Client: What is the starting design, and how does it sit?

The target is a nuclear transport factor 2 family protein: MSDFAGVQDVLRKYFDALYTCDVDLLAEVFHPRAIYATADETPPLYRDMPTYFEVVRGRTPPAASADPRRDIIDEIAFAGDNAAAARVRCTLGARDFVDLLTLVREDGRWRIIAKVFQIIEKG

The binder is an antibody Fv: VH: EVQLQQSGAELVKPGASVKLSCKASGYTSTYYEMHWVKQRPGRGLEWIGRIMVSSDYAKYNEKFKSKATLTVDKPSSTAYMQLSSLTSEDSAVYYCARLDYRDGSGYFYWGQGTTLTVSS VL: QAVVTQESALTTSPGETVTLTCRSSTGALTGVHIANWVQEKPDHLFTGLIGGKGNRVPGVPARFSGSLIGNKAALTITGAQTEDEAIYFCALWYGNLYVFGGGTKLTVL

Computed backbone of the complex, before any changes:
């Protein structure tokens, strides 16, 4: 009934995509209409997927220096068969992130439709 | 410490496919990449591709995209490389090389190699 | 398109210090170029020596050291021994892929 495995597979790809800055993989897990938002920057960031993907493409990936990974799935909650929310955490270089992700399932495929997140600087 | 055991030598005919394996023993983790490398005499080392075990996501050297398919079986800690439509150009020694990034060491651990001979 | 260049051959003697180098065709090496060093001995015996952070792989003798000097990666063998006769490859990371150098055949006479 609840497709925890399907959502977990998307989240693992999401973590790998961020660790390697692999935009092709990132595009596999994000819905084209997805939103990206954080109020932890000044000014707050609101991005569509083309803009977000260009930012990720320009980053130096944590994988380049084989940085330690701490990827955590805190919770997955379902609303029926086709909607899910996940709270996840990861470390990318000197920054920690707490992501609130909303996912939709269309034609048996889960994709992230919203990423709203906290940025934690480690100094 | 991680040890990699590769499958034994293969003698195959042109046009066939072969599946090479690379089994990790010792410390087991899903936070690693398995890389595959081809060595022919006089040609040095060629990087074929890598697979990220956590997501099963593979990336390939463009030269090998139509030749190689990388997979992993997490329960057995075994990575596989399938080579298709074999020709004499595929005769080589093939290595797996594991890069663990859970502890941030950045080390490659190499398998012993598998000799593939493609002969009619 | 990147090409990684190493000396094709070097000769040293037991007890001497020898340095092998590794260069990128794309320019000076930076912190995003992760260099790894690997030794090939007869019968296709590959042993990792230096990891991407310049760290020696556990079990590798202390005479092996890696550095990023200026525009190049370097492998230094301080006090070479006869068993160090081998082929040495460097591999440079270019974001999504590794590129190997052609290898340096080290002879220890």
């Amino acid at each position: 009934m609840s497709d925890f495995a399907g959502v977990q597979d998307v989240l693992r790809k999401y973590f790998d995509a961020l660790y390697t800055c692999d935009v092709d993989l990132l595009a596999e897990v994000f819905h084209p209409r997805a939103i990206y938002a954080t109020a932890d920057e000044t000014p707050p960031l609101y991005r569509d997927m083309p803009t977000y993907f260009e930012v990720v493409r320009g980053r130096t990936p944590p994988a380049a220096s084989a940085d330690p990974r701490r990827d955590i799935i805190d919770e997955i909650a379902f609303a029926g068969d086709n909607a899910a929310a996940a709270r996840v955490r990861c470390t990318l270089g000197a920054r920690d992130f707490v992501d609130l992700l909303t996912l939709v399932r269309e034609d048996g495929r889960w994709r992230i439709i919203a990423k709203v997140f906290q940025i934690i600087e480690k100094g | 410490e991680v040890q990699l055991q590769q499958s034994g030598a293969e003698l195959v005919k042109p046009g066939a496919s072969v599946k090479l394996s690379c089994k990790a023993s010792g410390y087991t983790s899903t936070y690693y990449e398995m890389h595959w490398v081809k060595q022919r005499p006089g040609r040095g080392l060629e990087w074929i591709g890598r697979i990220m075990v956590s997501s099963d996501y593979a990336k390939y050297n463009e030269k090998f995209k139509s030749k190689a398919t990388l997979t992993v079986d997490k329960p057995s800690s075994t990575a596989y490389m399938q080579l298709s439509s074999l020709t004499s150009e595929d005769s080589a020694v093939y290595y797996c090389a594991r890069l663990d990034y859970r502890d941030g060491s950045g080390y490659f651990y190499w398998g012993q190699g598998t000799t593939l001979t493609v002969s009619s | 398109q990147a090409v990684v260049t190493q000396e094709s051959a070097l000769t040293t003697s037991p007890g001497e210090t020898v340095t092998l180098t590794c260069r990128s065709s794309t320019g000076a090496l930076t912190g995003v170029h992760i260099a790894n060093w690997v030794q090939e001995k007869p019968d296709h015996l590959f042993t990792g020596l230096i990891g991407g952070k310049g760290n020696r792989v556990p079990g590798v003798p202390a005479r092996f050291s890696g550095s990023l000097i200026g525009n190049k990666a370097a492998l230094t063998i301080t006090g070479a021994q006869t068993e160090d006769e081998a082929i040495y490859f460097c591999a440079l990371w270019y974001g999504n892929l590794y590129v190997f150098g052609g290898g340096t055949k080290l002879t220890v006479l």

Consultant: All structures and outcomes here are computed, not measured. Numbering is sequential along each chain; binder residues carry VH or VL, and the rest are the target's.

CDR-H2 lies against helical Lys13, Asp16, Thr20 and Leu25, with VH Lys59 forming salt bridges to Asp22 and Asp24. VH Tyr31 and VH Tyr101 meet Arg69, while VL covers Thr60, Ala64 and Ser65. This design is our initial template.

Client: Does VH G106D make it less sticky toward the target?

Consultant: Yes, far less, by prediction. VH Gly106 in CDR-H3 only grazes Ala66, and with aspartate no reliable pose emerges. The loop may need glycine's small size or flexibility.

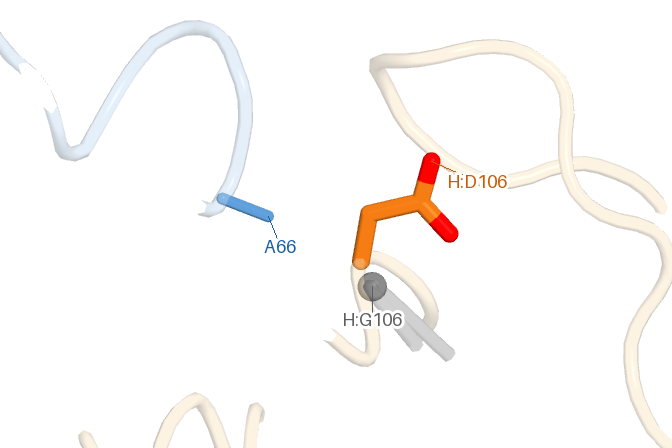
VH G106D near Ala66, with the old side chain gray, the new one orange and target residues blue. Only one of the repeated predictions is pictured each time, with dashes for its possible hydrogen bonds; the text goes by what most predictions agree on, which may be fewer bonds.

Client: Does VL I34L improve complementarity?

Consultant: No, predicted binding worsens. Both side chains rest against Ala64 from CDR-L1, but VH Tyr101 loses its hydrogen bond to Arg69. The different branching may shift the fit.

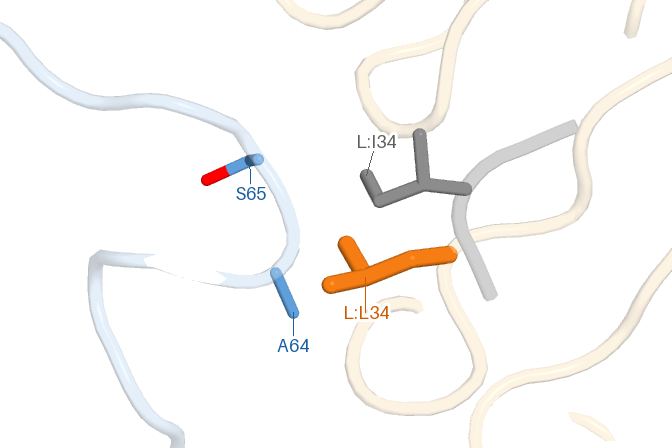
VL I34L with Ala64 and Ser65.

Client: Does the VL W93Y mutant bind more tightly than the template?

Consultant: Yes, it is predicted to, and it becomes the template. In CDR-L3, tryptophan contacts only Ala64, whereas tyrosine also reaches Pro61 and Ala63. VH Lys59 and VL Asn96 both settle against Asp22. The smaller ring seems to suit this compact, nonpolar patch.

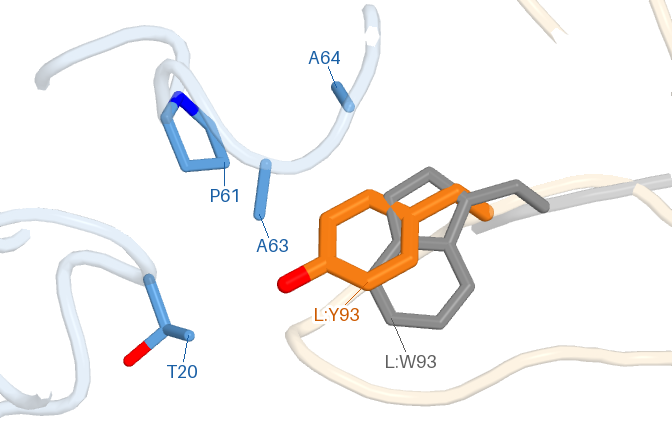
VL W93Y with Thr20, Pro61, Ala63 and Ala64.

Client: Is VH Y101M less sticky?

Consultant: Yes, in the prediction. Methionine keeps this CDR-H3 position's contacts with Tyr19 and Arg69 but misses Ala66, and VH Lys59 packs less against Asp22. A flat ring probably fills the space better than a flexible chain.

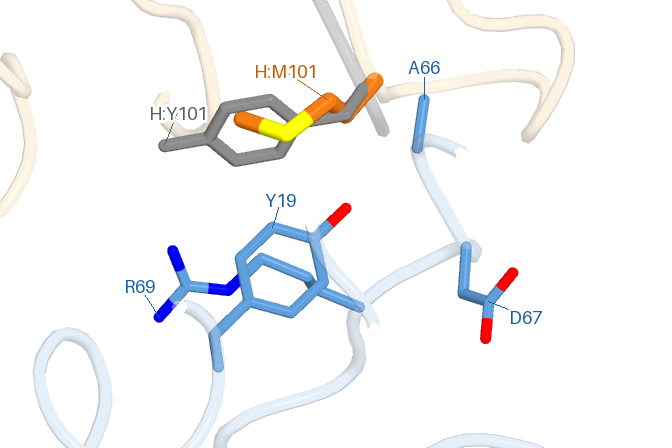
VH Y101M with Tyr19, Ala66, Asp67 and Arg69.

Client: Does VL I34N improve the fit?

Consultant: Yes, modelled binding improves, so this is the new template. Isoleucine has no lasting contact in the W93Y background; with asparagine, backbone hydrogen bonds join this position to Ala64 and VH Tyr101 to Arg69. VH Tyr57 gains Asp22, though other CDR-H2 contacts go, including the VH Ser54 bond to Asp16. Since the new bonds are between backbones, asparagine presumably helps indirectly, by positioning the loop.

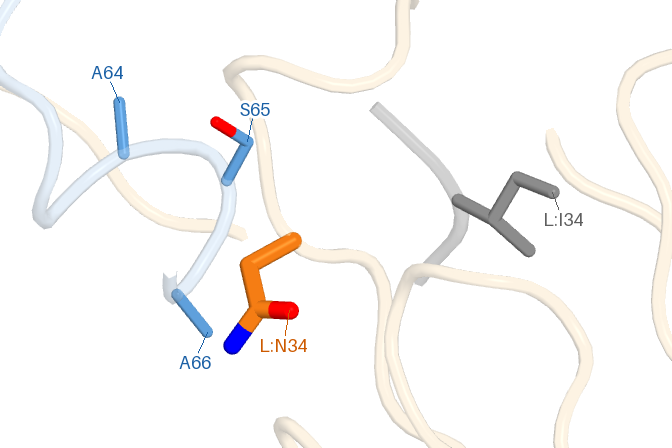
VL I34N with Ala64, Ser65 and Ala66, the old binder overlaid on the new pose.

Client: Does VH G104Y bind more tightly?

Consultant: No, less tightly, as modelled. VH Gly104 skims Ala66, Asp67 and Pro68. Tyrosine leans on Pro68, but the backbone bond from VH Tyr101 to Arg69 disappears, suggesting that the bulk displaces CDR-H3.

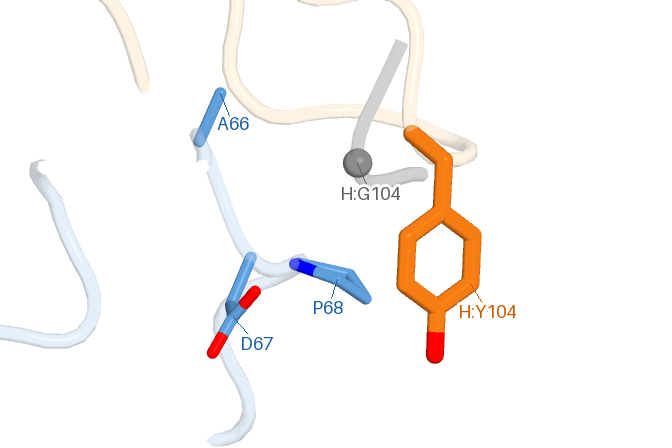
VH G104Y with Ala66, Asp67 and Pro68.

Client: Does VL G31A/Y93W lose stickiness?

Consultant: Yes, a great deal, by prediction. VL Ala31 brushes Ala64 alone, where glycine also brushes Ser65. Tryptophan loses tyrosine's hold on Pro61, Ala63 and Ala64. The backbone bonds to Ala64 and Arg69 vanish, as does the VL Val32 contact with Thr60. That agrees with the earlier preference for tyrosine, but alanine's share is unknown.

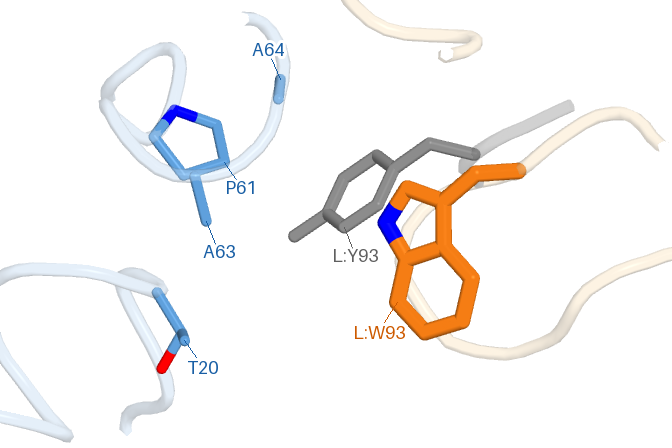
VL Y93W with Thr20, Pro61, Ala63 and Ala64.

Client: Is complementarity better with VL H33Q?

Consultant: No, computed binding worsens. Histidine hardly reaches Ala64, and glutamine makes no stable contact. VH Ser54 regains Asp16, yet the backbone bonds to Ala64 and Arg69 both go. Histidine may help shape CDR-L1.

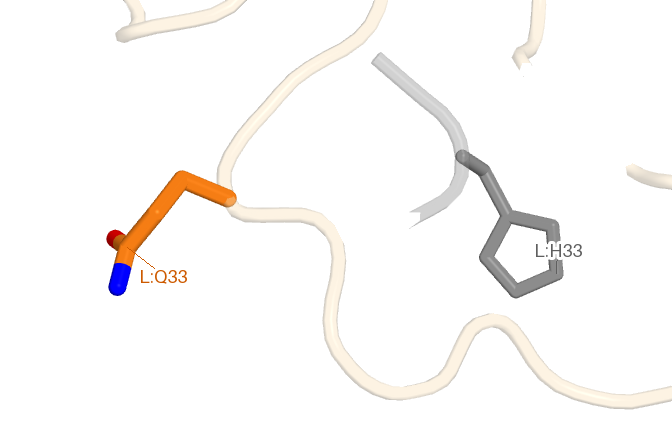
VL H33Q, with the old binder overlaid on the new pose.

Client: Does VH S54T/VL N34I tighten binding?

Consultant: No, predicted binding is far weaker. Threonine hydrogen-bonds to Asp16, which serine only grazes in the template, but isoleucine gives up the Ala64 backbone bond, and the Arg69 one goes too. Losing asparagine is a plausible cause, although the two changes aren't separated.

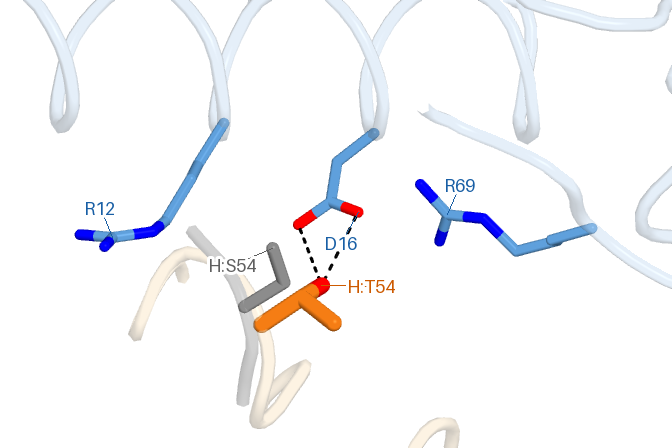
VH S54T with Arg12, Asp16 and Arg69.

Client: Does VH Y57E make the binder less sticky?

Consultant: Yes, much less, in the model. Tyrosine lies against Asp22 and Leu25. Glutamate keeps only Leu25 and brings negative charge close to Glu28, while VH Lys59 loses its Asp24 salt bridge. This acidic patch probably repels another carboxylate.

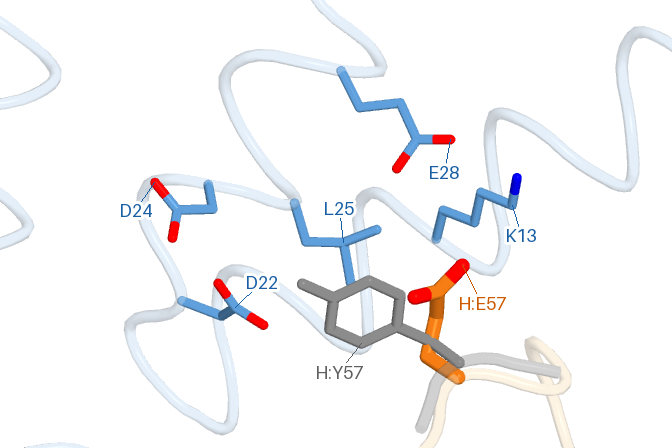
VH Y57E with Lys13, Asp22, Asp24, Leu25 and Glu28.

Client: Does VH S54N improve complementarity?

Consultant: No, predicted binding is about the same, and the template stays. Serine lightly touches Arg12 and Asp16; asparagine rests against Arg12 to no clear benefit.

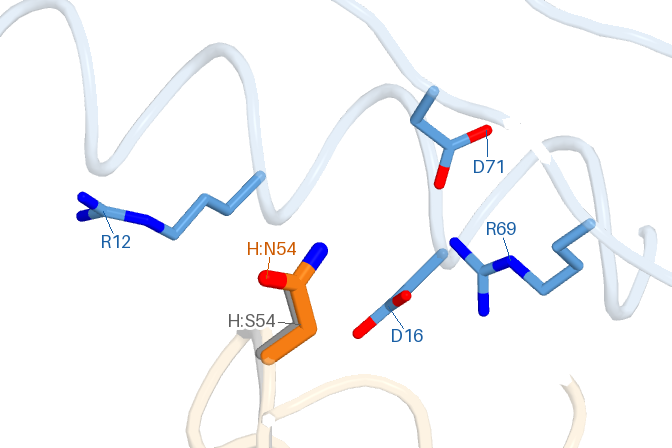
VH S54N with Arg12, Asp16, Arg69 and Asp71.

Client: Does VH Y101D/G104A bind more tightly?

Consultant: No, it is expected to bind far less tightly. Aspartate still contacts Tyr19 and Arg69, but a salt bridge to Arg69 replaces the backbone bond. Alanine presses on Pro68, which glycine only skims. Either change could be responsible, and the salt bridge doesn't rescue the pair.

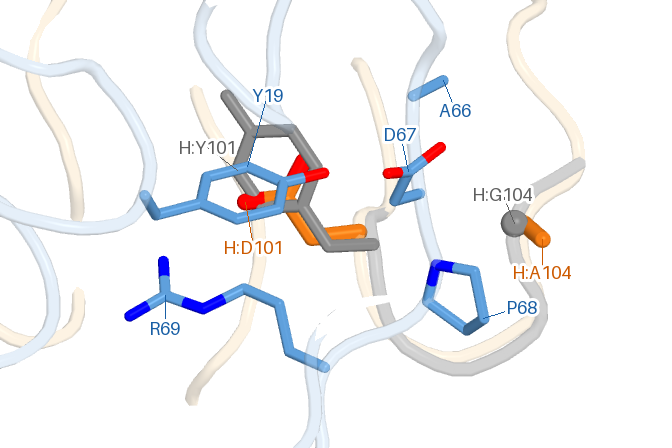
VH Y101D/G104A with Tyr19, Ala66, Asp67, Pro68 and Arg69.

Client: Is the VL N34V mutant less sticky?

Consultant: Yes, by prediction. Valine finds no lasting contact, the backbone bonds to Ala64 and Arg69 are lost, and VH Tyr57 leaves Asp22. Contacts gained at Arg12, Asp16 and Ala66 don't compensate. This position seems to prefer asparagine to aliphatic side chains.

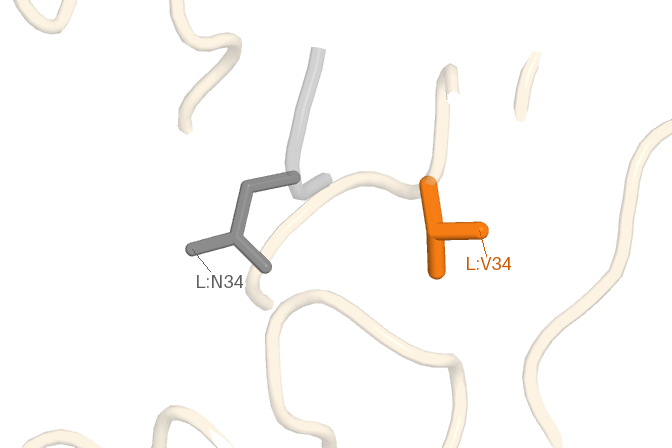
VL N34V, with the old binder overlaid on the new pose.

Client: Does VH M34F/R102E improve the fit?

Consultant: Yes, predicted binding improves, and this becomes the template. The contacts explain little. VH position 34, in CDR-H1, stays off the target, VH position 102 still just grazes Pro68 and Arg69, and VH Tyr101 gains Ala66. Reversing a positive charge near Arg69 could help, as could phenylalanine's internal packing, but neither is tested alone.

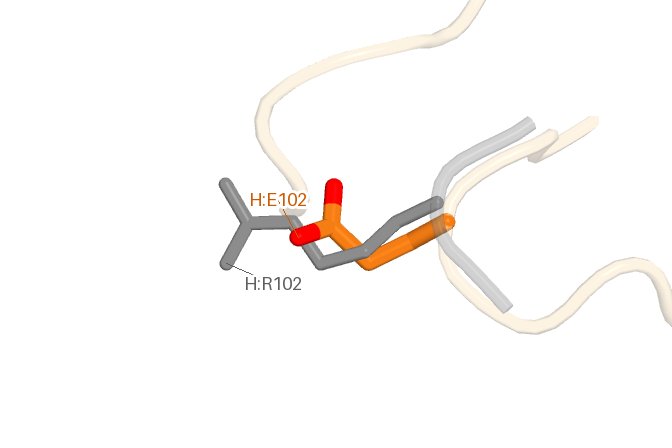
Close-up of VH R102E.

Client: Does VL N96T bind more tightly than that template?

Consultant: No, far less tightly, as computed. In this template, asparagine hydrogen-bonds to the Thr20 backbone; threonine merely brushes Thr20 and Asp22. Bonds to the Arg69 and Ser65 backbones also go, and VL Tyr93 leaves Pro61. Threonine may be too short to anchor CDR-L3.

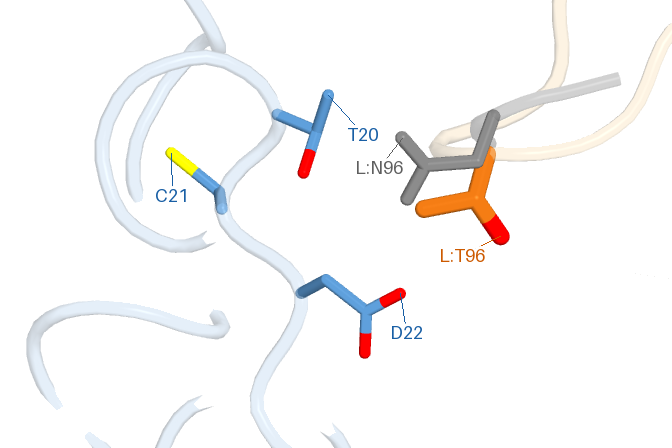
VL N96T with Thr20, Cys21 and Asp22.

Client: Does VH S29D/G104Y reduce stickiness?

Consultant: Yes, in the prediction. Neither serine nor aspartate at VH position 29, in CDR-H1, holds the target. Tyrosine lies against Asp67 and Pro68, where glycine makes only light contact, and the Arg69 backbone bond is again lost. This echoes G104Y alone, leaving aspartate's effect uncertain.

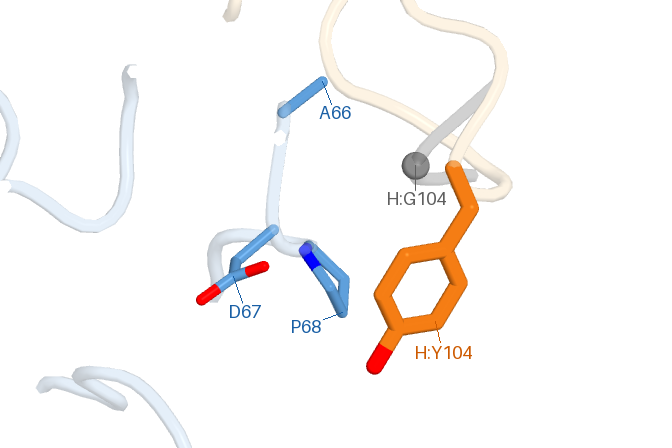
VH G104Y with Ala66, Asp67 and Pro68.

Client: Which design is best overall?

Consultant: The one carrying VH M34F/R102E and VL I34N/W93Y. It is predicted to bind far better than the start, with a confidently modelled interface.

Its sequence is: VH: EVQLQQSGAELVKPGASVKLSCKASGYTSTYYEFHWVKQRPGRGLEWIGRIMVSSDYAKYNEKFKSKATLTVDKPSSTAYMQLSSLTSEDSAVYYCARLDYEDGSGYFYWGQGTTLTVSS VL: QAVVTQESALTTSPGETVTLTCRSSTGALTGVHNANWVQEKPDHLFTGLIGGKGNRVPGVPARFSGSLIGNKAALTITGAQTEDEAIYFCALYYGNLYVFGGGTKLTVL

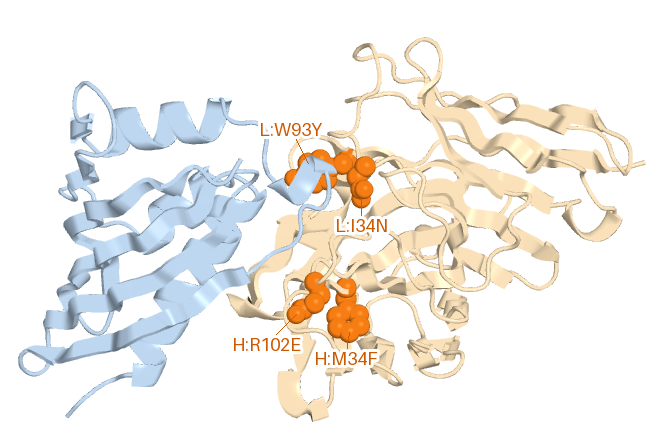
The whole final complex, target pale blue and binder pale orange, with side chains that differ from the start as orange spheres.

Client: So what does this target want from a binder?

Consultant: The predictions favor well-fitted rings and hydrogen bonds to its backbone. They favor VL Tyr93 over Pro61, Ala63 and Ala64, VH Tyr101 between Tyr19, Ala66 and Arg69, and VH Tyr57 against Asp22 and Leu25. Asparagine suits VL position 34, whose backbone meets Ala64, and VL position 96, which bonds to Thr20. VH Phe34 and VH Glu102 are supported only as a pair.

The final interface also uses VH Tyr31 along Arg69 to Asp71, VH Met52 and VH Ser55 at Asp16, VH Lys59 at Asp22, and VL Lys53 at Ser65 and Ala66, though none of these is varied.

The predictions favor keeping VL His33 and the glycines at VH positions 104 and 106. They disfavor negative charge near Glu28, tryptophan at VL position 93, aliphatic side chains at VL position 34, and new contacts that cost the backbone bonds to Ala64 or Arg69.